Substitutions in a minibinder against ammonia monooxygenase

The target is an actinomycete protein annotated as ammonia monooxygenase, possibly just one domain of it.

Target sequence: MTHLLCRACGARLTGELRPVTDADRAAAPPVRPEEPAPSVPVGTFAVDPEPFGAPYVPGPGGHRVPGGPAGCVVLHPAESLAVRRHHDGYRLAGCCARDGMQGPNLLCDACGAEVGTLRDDCWVAESGVWLDPQAVATSPTLP

Starting binder, 64 residues: GEKAEKFIKSFKEIPGPSVSEEFIKQVLEALEKGDLKPPKPPKNMSPKDKEELLIMMKDYLENQ

Structure prediction before any mutation:
Amino acid sequence: MTHLLCRACGARLTGELRPVTDADRAAAPPVRPEEPAPSVPVGTFAVDPEPFGAPYVPGPGGHRVPGGPAGCVVLHPAESLAVRRHHDGYRLAGCCARDGMQGPNLLCDACGAEVGTLRDDCWVAESGVWLDPQAVATSPTLP
Amino acid sequence: GEKAEKFIKSFKEIPGPSVSEEFIKQVLEALEKGDLKPPKPPKNMSPKDKEELLIMMKDYLENQ
């Protein structure tokens, strides 16, 4: 079992989590057509090897791609977390919820450090929370 | 203008018949106003296409 800590202050951000499995993903319940499917189930996590979020940078073929951190820890959008929403409403923009395109929108509840990004808007491909590996640490350290 | 024409061109390169020219026009009207709250996506748009268009819309706003 694994939990996540704020690197700035050491506060525990999550309950106990386990790595998501292919079986967990296959067993995920269907969502309504207008709702993005969660990236992972509640109680599980994944590590996203690709760059996430802002800033968006020029990519192959001339369109922009995410230029933020690679290695974000991904959680279910409804995972219980010791975080609060960013005070800058611009970070919380989206059509029906947060699209997560304006930079980190979650702060450590204890110290206010930016720790990640909630994406739960109807436009996103998958919903979730992306926790920045430079802002959070796993406990115990992943292999 | 030139910026809007570039957006339309990029959009037409996204595969799929699920997005009408009427919808493109609605999106452009919202973006021209500087709305951070775009219209809802069409039903039946694939998750990949939604994400691609979301990035294009934000790029349009950032380069106004």
């Amino acid at each position: 079992m694994t939990h996540l800590l704020c690197r700035a202050c050491g506060a525990r951000l999550t309950g106990e989590l386990r790595p998501v499995t292919d079986a967990d993903r296959a067993a995920a319940p269907p969502v309504r057509p207008e709702e993005p499917a969660p990236s992972v189930p509640v109680g599980t996590f994944a590590v996203d090897p690709e760059p996430f979020g802002a800033p968006y940078v020029p990519g192959p073929g001339g369109h922009r791609v995410p230029g933020g951190p690679a290695g974000c820890v991904v959680l279910h959008p409804a995972e219980s977390l010791a975080v609060r929403r960013h005070h800058d409403g611009y970070r919380l923009a989206g059509c029906c919820a947060r699209d997560g395109m304006q930079g980190p929108n979650l702060l450590c509840d204890a110290c206010g450090a930016e720790v990640g990004t909630l994406r739960d808007d109807c436009w996103v491909a998958e919903s979730g929370v992306w926790l920045d590996p430079q802002a959070v640490a796993t406990s115990p350290t992943l292999p | 203008g030139e910026k809007a024409e570039k957006f339309i061109k990029s959009f037409k390169e996204i595969p799929g018949p699920s997005v009408s020219e009427e919808f493109i026009k609605q999106v452009l009207e919202a973006l021209e106003k500087g709305d951070l709250k775009p219209p809802k996506p069409p039903k039946n748009m694939s998750p990949k296409d939604k994400e691609e268009l979301l990035i294009m819309m934000k790029d349009y706003l950032e380069n106004q």

The site is mostly loop: target residues A93 to C95, D99, M101, Q102 and C122 to A125, including the large indole of W123. Strands contribute Y56, R64 and R119, and a helix contributes Y90. The binder meets this surface mainly with its third helix and the proline-rich loop before it.

All structures and binding outcomes here are computed, not measured. Each mutant is built on and compared with the baseline, the best design so far. Substitutions are always in the binder.

1. L36->F and K50->N. Loop residue L36 rests against target Y90 and A93, while K50, in helix 3, lies on W123 and hydrogen-bonds to the C122 backbone. Predicted binding deteriorates sharply, and the complex has no reliable model. Asparagine may be too short to do lysine's two jobs, or phenylalanine too bulky.

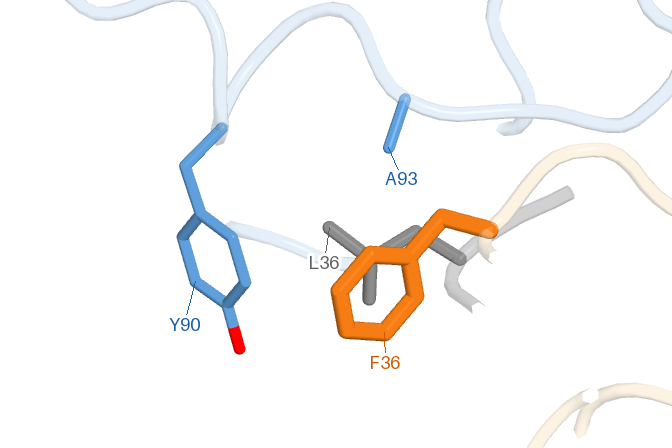
L36->F overlaid on the baseline pose near target Y90 and A93, with the old side chain gray, the new one orange and target residues blue. Only one of the repeated predictions is pictured each time, with dashes for its possible hydrogen bonds; the discussion ignores those that don't recur across predictions.

2. P41->D and D59->K. Loop residue P41 sits against target C122 and W123, and D59, in helix 3, forms a salt bridge with R64. With both in place, the binder is predicted to fall far below the baseline, and its placement is uncertain. Lysine would face a like charge, and aspartate would put a carboxylate on a nonpolar contact; either could be responsible.

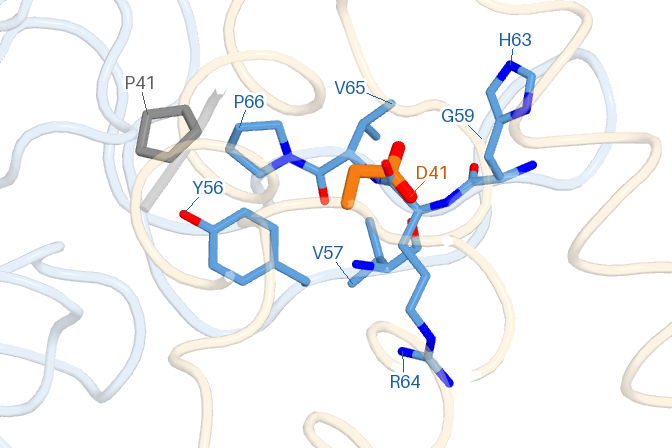
P41->D overlaid on the baseline pose, with target residues including Y56, H63 and R64.

3. K33->N. This helix 2 lysine has no persistent contact with the target. Predicted binding is down. The asparagine makes no lasting contact either, so the interface offers no explanation.

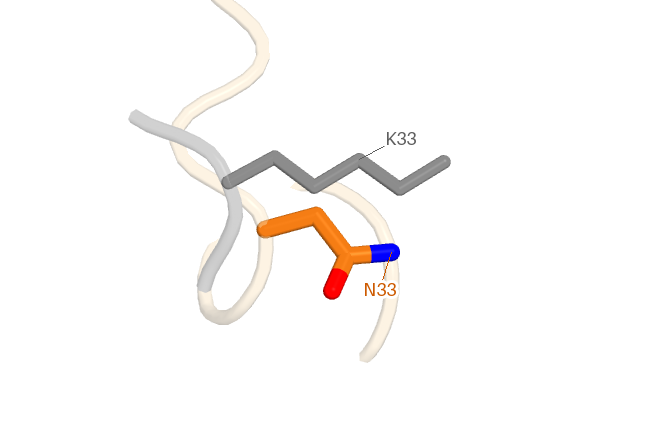
K33->N, with no target residue near enough to draw.

4. E51->R and D59->K. In helix 3, E51 pairs with target R119, leans on A125 and hydrogen-bonds to its backbone; D59 pairs with R64. Computed binding drops steeply, with no dependable docked arrangement. Both salt bridges are exchanged for positive charges facing arginines, so repulsion is the likely cause, though the share of each is unknown.

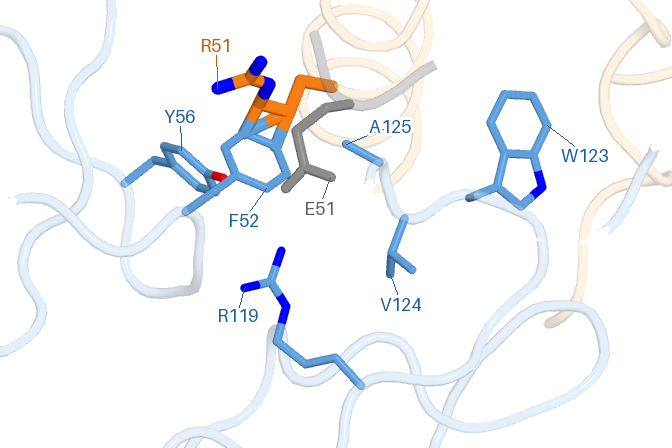
E51->R with target residues including R119, W123 and A125.

5. D35->S and S46->T. Both are loop residues without a regular target contact. The mutant is predicted to outbind the starting design and becomes the baseline. Neither new side chain engages the target, but binder K37 gains a hydrogen bond to the C95 backbone, and binder M45 now touches W123. One or both substitutions may help the loop settle against the site.

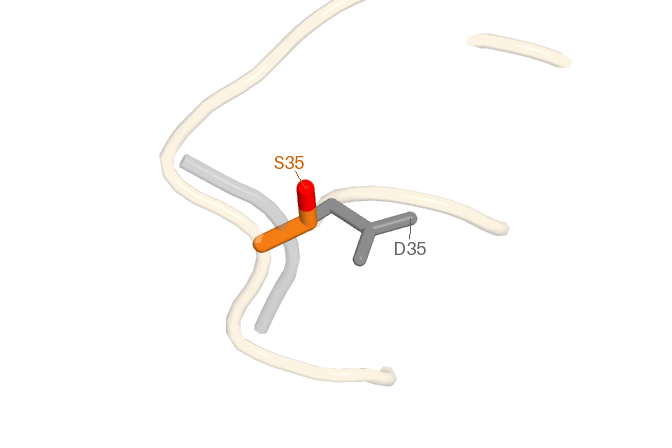
D35->S, with no target residue in drawing range.

6. L36->M and E51->D. L36 covers target Y90 and A93, and E51 holds R119 and A125. Here predicted binding is down. Methionine keeps the leucine's partners and adds Q102; aspartate keeps its hold on A125 but loses the salt bridge. Being one methylene short of R119 is a plausible cost, although the methionine cannot be cleared.

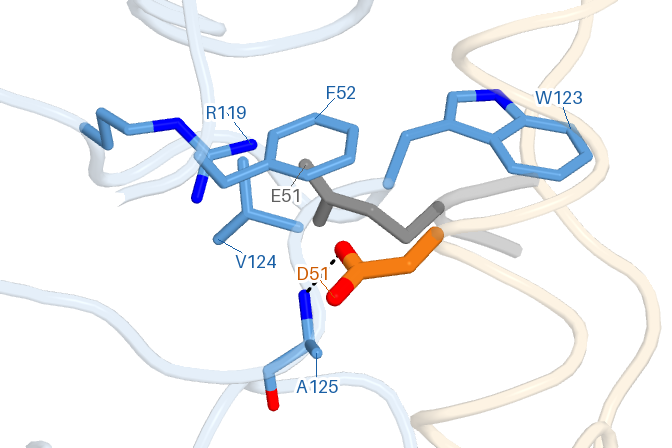
E51->D with target residues including R119, V124 and A125.

7. E62->A. This glutamate, late in helix 3, has no stable partner on the target. Predicted binding improves, and the alanine is carried forward. It only grazes target R64, which hardly explains the gain. Alanine's preference for helices may steady the end of this one.

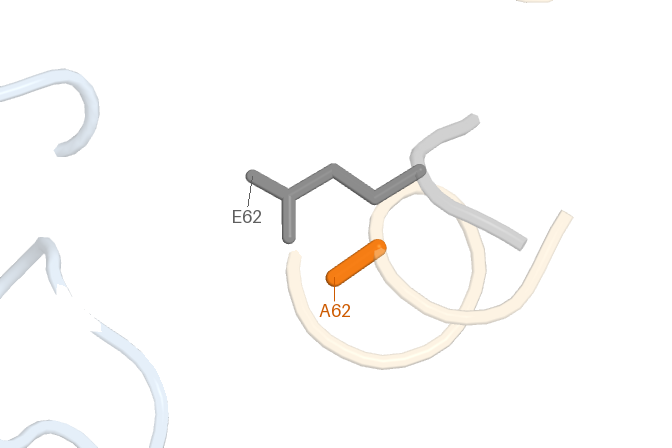
E62->A, with no target residue close enough to show.

8. P41->K and L53->M. P41 contacts target C122 and W123, and L53, in helix 3, also lies against W123. With this pair, the binder is expected to underperform the baseline badly, and no convincing complex emerges. Two compact side chains beside the indole become long, flexible ones, which may loosen the fit around it.

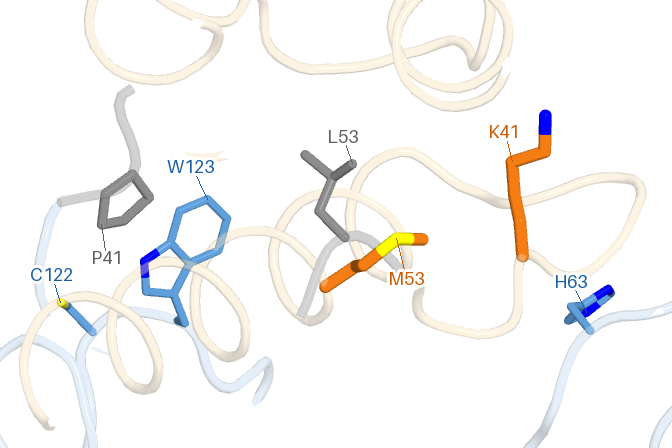
P41->K and L53->M overlaid on the baseline pose near target H63, C122 and W123.

9. K37->M and P41->I. Loop residue K37 touches target C95 and hydrogen-bonds to its backbone, while P41 meets C122 and W123. Predicted binding is far down, and the docking is unresolved. Isoleucine preserves nonpolar character but lacks the ring that restrains the backbone, so loop shape may matter. The loss of K37 could equally be the cause.

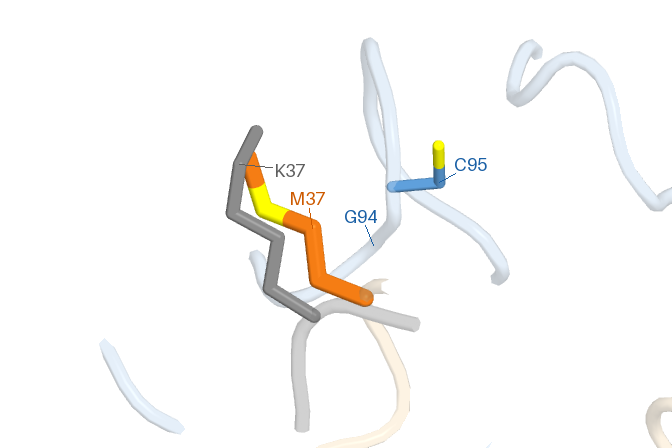
K37->M overlaid on the baseline pose beside target G94 and C95.

10. P41->E and L54->W. P41 borders target C122 and W123; L54, in helix 3, fits among D99, M101 and W123. Modelled binding deteriorates severely, leaving no trustworthy pose. Tryptophan may overfill the leucine's space, but every mutant lacking P41 has fared this badly, so size is only one suspect.

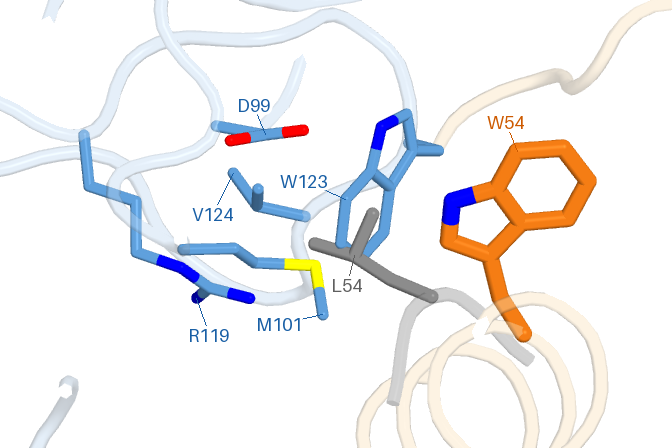
L54->W with target residues including D99, M101 and W123.

11. P38->W and K58->I. In the baseline, loop residue P38 touches target C95 and W123, and K58, in helix 3, lies along Y56 and M101 and forms a salt bridge with D99. The mutant is predicted to bind far less well and cannot be placed with confidence. Isoleucine cannot pair with D99, and tryptophan brings bulk while removing a loop restraint. Both may contribute.

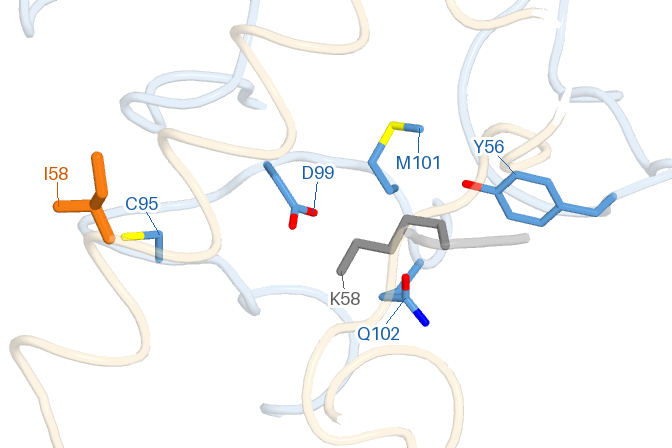
K58->I overlaid on the baseline pose, with target residues including Y56, D99 and M101.

12. E21->D. This helix 2 glutamate makes no sustained contact with the target. Predicted binding is down by a wide margin, with no well-defined complex. The contacts do not account for this. Aspartate is generally the poorer helix former, so an effect on the binder's own fold is conceivable.

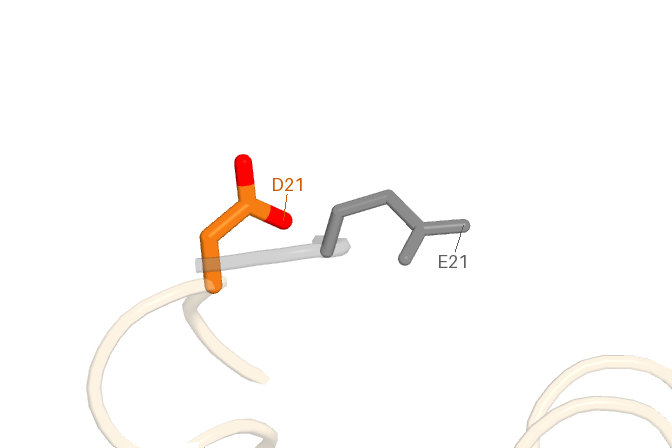
E21->D overlaid on the baseline pose, with no target residue near enough to draw.

13. V27->I. The valine, also in helix 2, does not consistently reach the target. Computed binding deteriorates relative to the baseline. Isoleucine just brushes target W123, and its extra methyl group may disturb the neighbouring residues more than it adds useful surface.

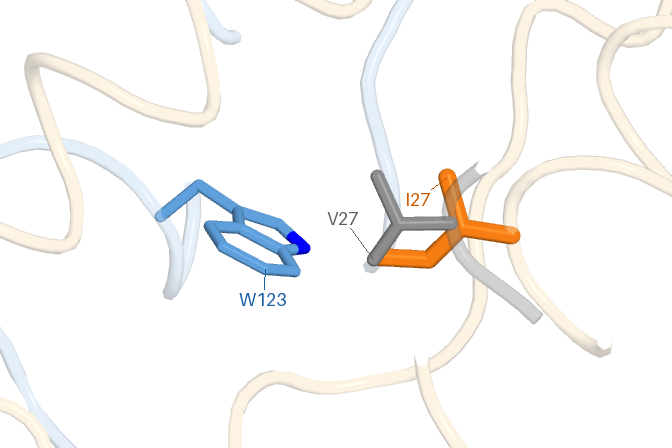
V27->I beside target W123.

14. L53->K. The leucine presses against target W123 from helix 3. With lysine there, the binder is predicted to fall well short of the baseline, and its position on the target is unclear. This time the effect belongs to position 53 alone. Lysine can lie along an indole, as binder K50 does, but this spot seems to prefer a branched, nonpolar side chain, which would also fit the result with methionine in mutant 8.

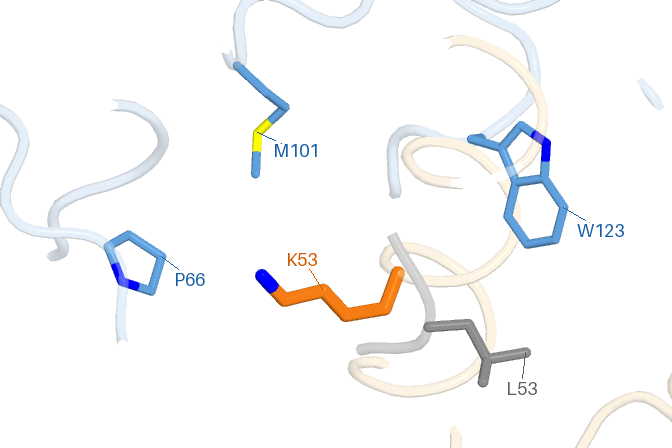
L53->K overlaid on the baseline pose near target P66, M101 and W123.

15. K40->I and E51->I. Loop residue K40 lies against target C95, and E51 bridges R119 and the A125 backbone. Predicted binding is steeply down, without a credible pose. Isoleucine at 51 can provide neither the salt bridge nor a side-chain hydrogen bond, a likely liability, though the part played by position 40 is unknown.

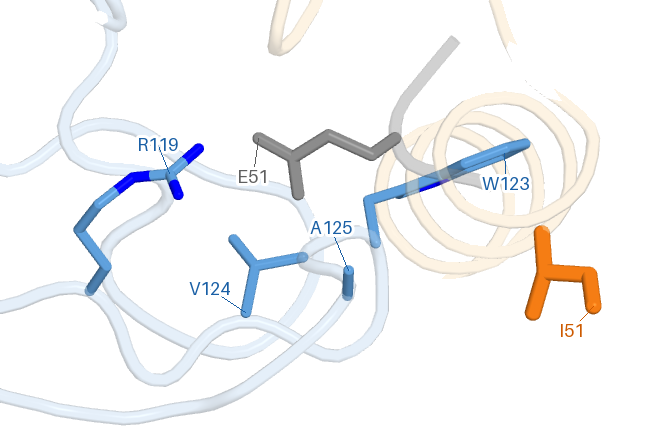
E51->I overlaid on the baseline pose, with target R119, W123, V124 and A125.

16. P47->K. This proline, at the start of helix 3, touches target A125. Predicted binding weakens. Lysine still reaches A125, but binder E51 loses its packing against that residue. Proline is comfortable in a helix's first turn and may help position the glutamate one turn along.

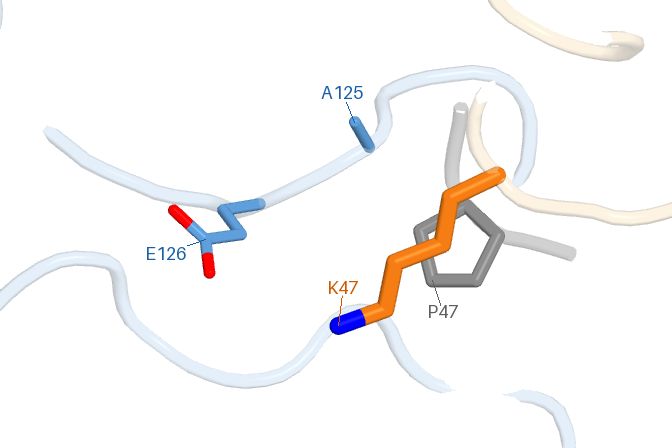
P47->K beside target A125 and E126.

17. P15->A and K33->N. Neither P15, in helix 1, nor K33, in helix 2, has a lasting target contact. With both substitutions, the binder is predicted to outbind the baseline and replaces it. The new residues make no regular contact either, but binder I55 trades target P66 for Y56, and binder P38 leaves W123, suggesting a small reseating. K33->N alone lowered predicted binding in mutant 3, so P15->A may be the useful change. However, it is never tested alone, and the baseline has changed since then.

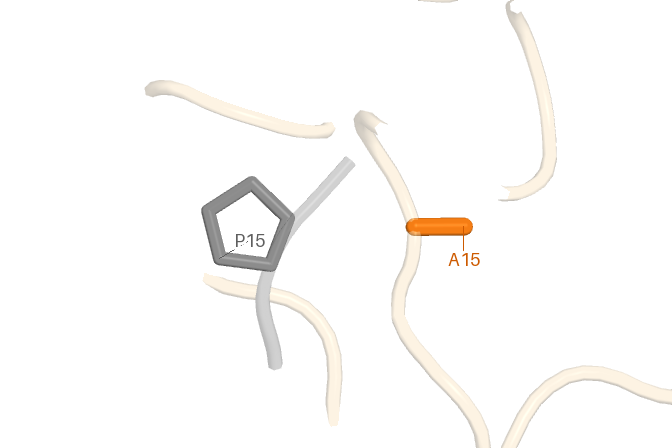
P15->A, with the old binder overlaid on the new pose and no target residue in drawing range.

18. E51->Y and L54->F. E51 engages target R119 and A125, and L54 nestles among D99, M101 and W123. Predicted binding is far down, and the model does not settle on a complex. Tyrosine gives up the charge that pairs with R119, and phenylalanine may crowd the space beside W123; their effects cannot be separated.

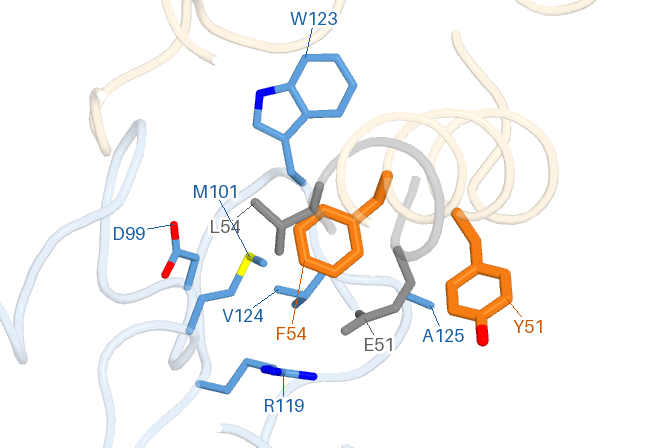
L54->F and E51->Y with target residues including D99, M101, R119 and W123.

The best design is mutant 17, which carries P15->A, K33->N, D35->S, S46->T and E62->A. Its interface is modelled with confidence, and it is predicted to bind far better than the starting binder.

Final sequence: GEKAEKFIKSFKEIAGPSVSEEFIKQVLEALENGSLKPPKPPKNMTPKDKEELLIMMKDYLANQ

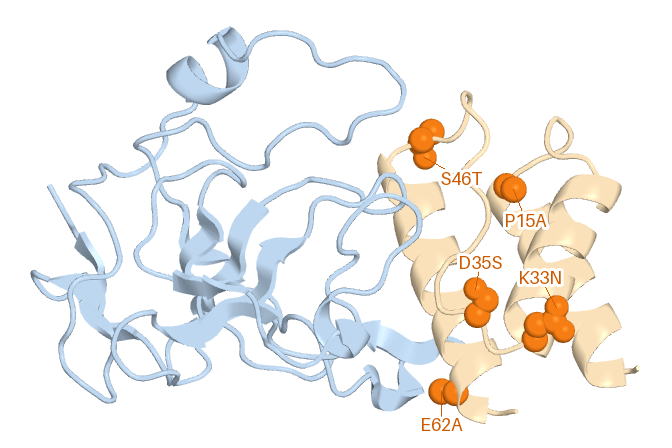
The final complex, with the target pale blue, the binder pale orange and side chains that differ from the start as orange spheres.

The predictions favor a binder that closely surrounds target W123. Binder F23, P41, L53, L54, M57 and the stem of K50 supply the nonpolar surface, while the P39 backbone hydrogen-bonds to W123 and K50 to the C122 backbone. Nearby, binder K37, P38 and K40 follow target C95, L36 covers Y90 and A93, and I55 meets Y56, R64 and M101.

Around this core, the models favor complementary charges: a full-length glutamate at binder position 51 for target R119 and A125, lysine at 58 for D99, and aspartate at 59 for R64. They disfavor reversing or removing those charges, putting aromatics at 54, or replacing the prolines at 38, 41 and 47. Most of that evidence comes from double mutants; among the contact residues, only L53 and P47 are tested singly.

Every predicted gain comes from substitutions outside the direct contacts, yet even conservative ones there, such as E21->D and V27->I, can be costly. The predictions therefore favor keeping the tryptophan enclosure and the three salt bridges intact, and cautiously adjusting the residues that support them.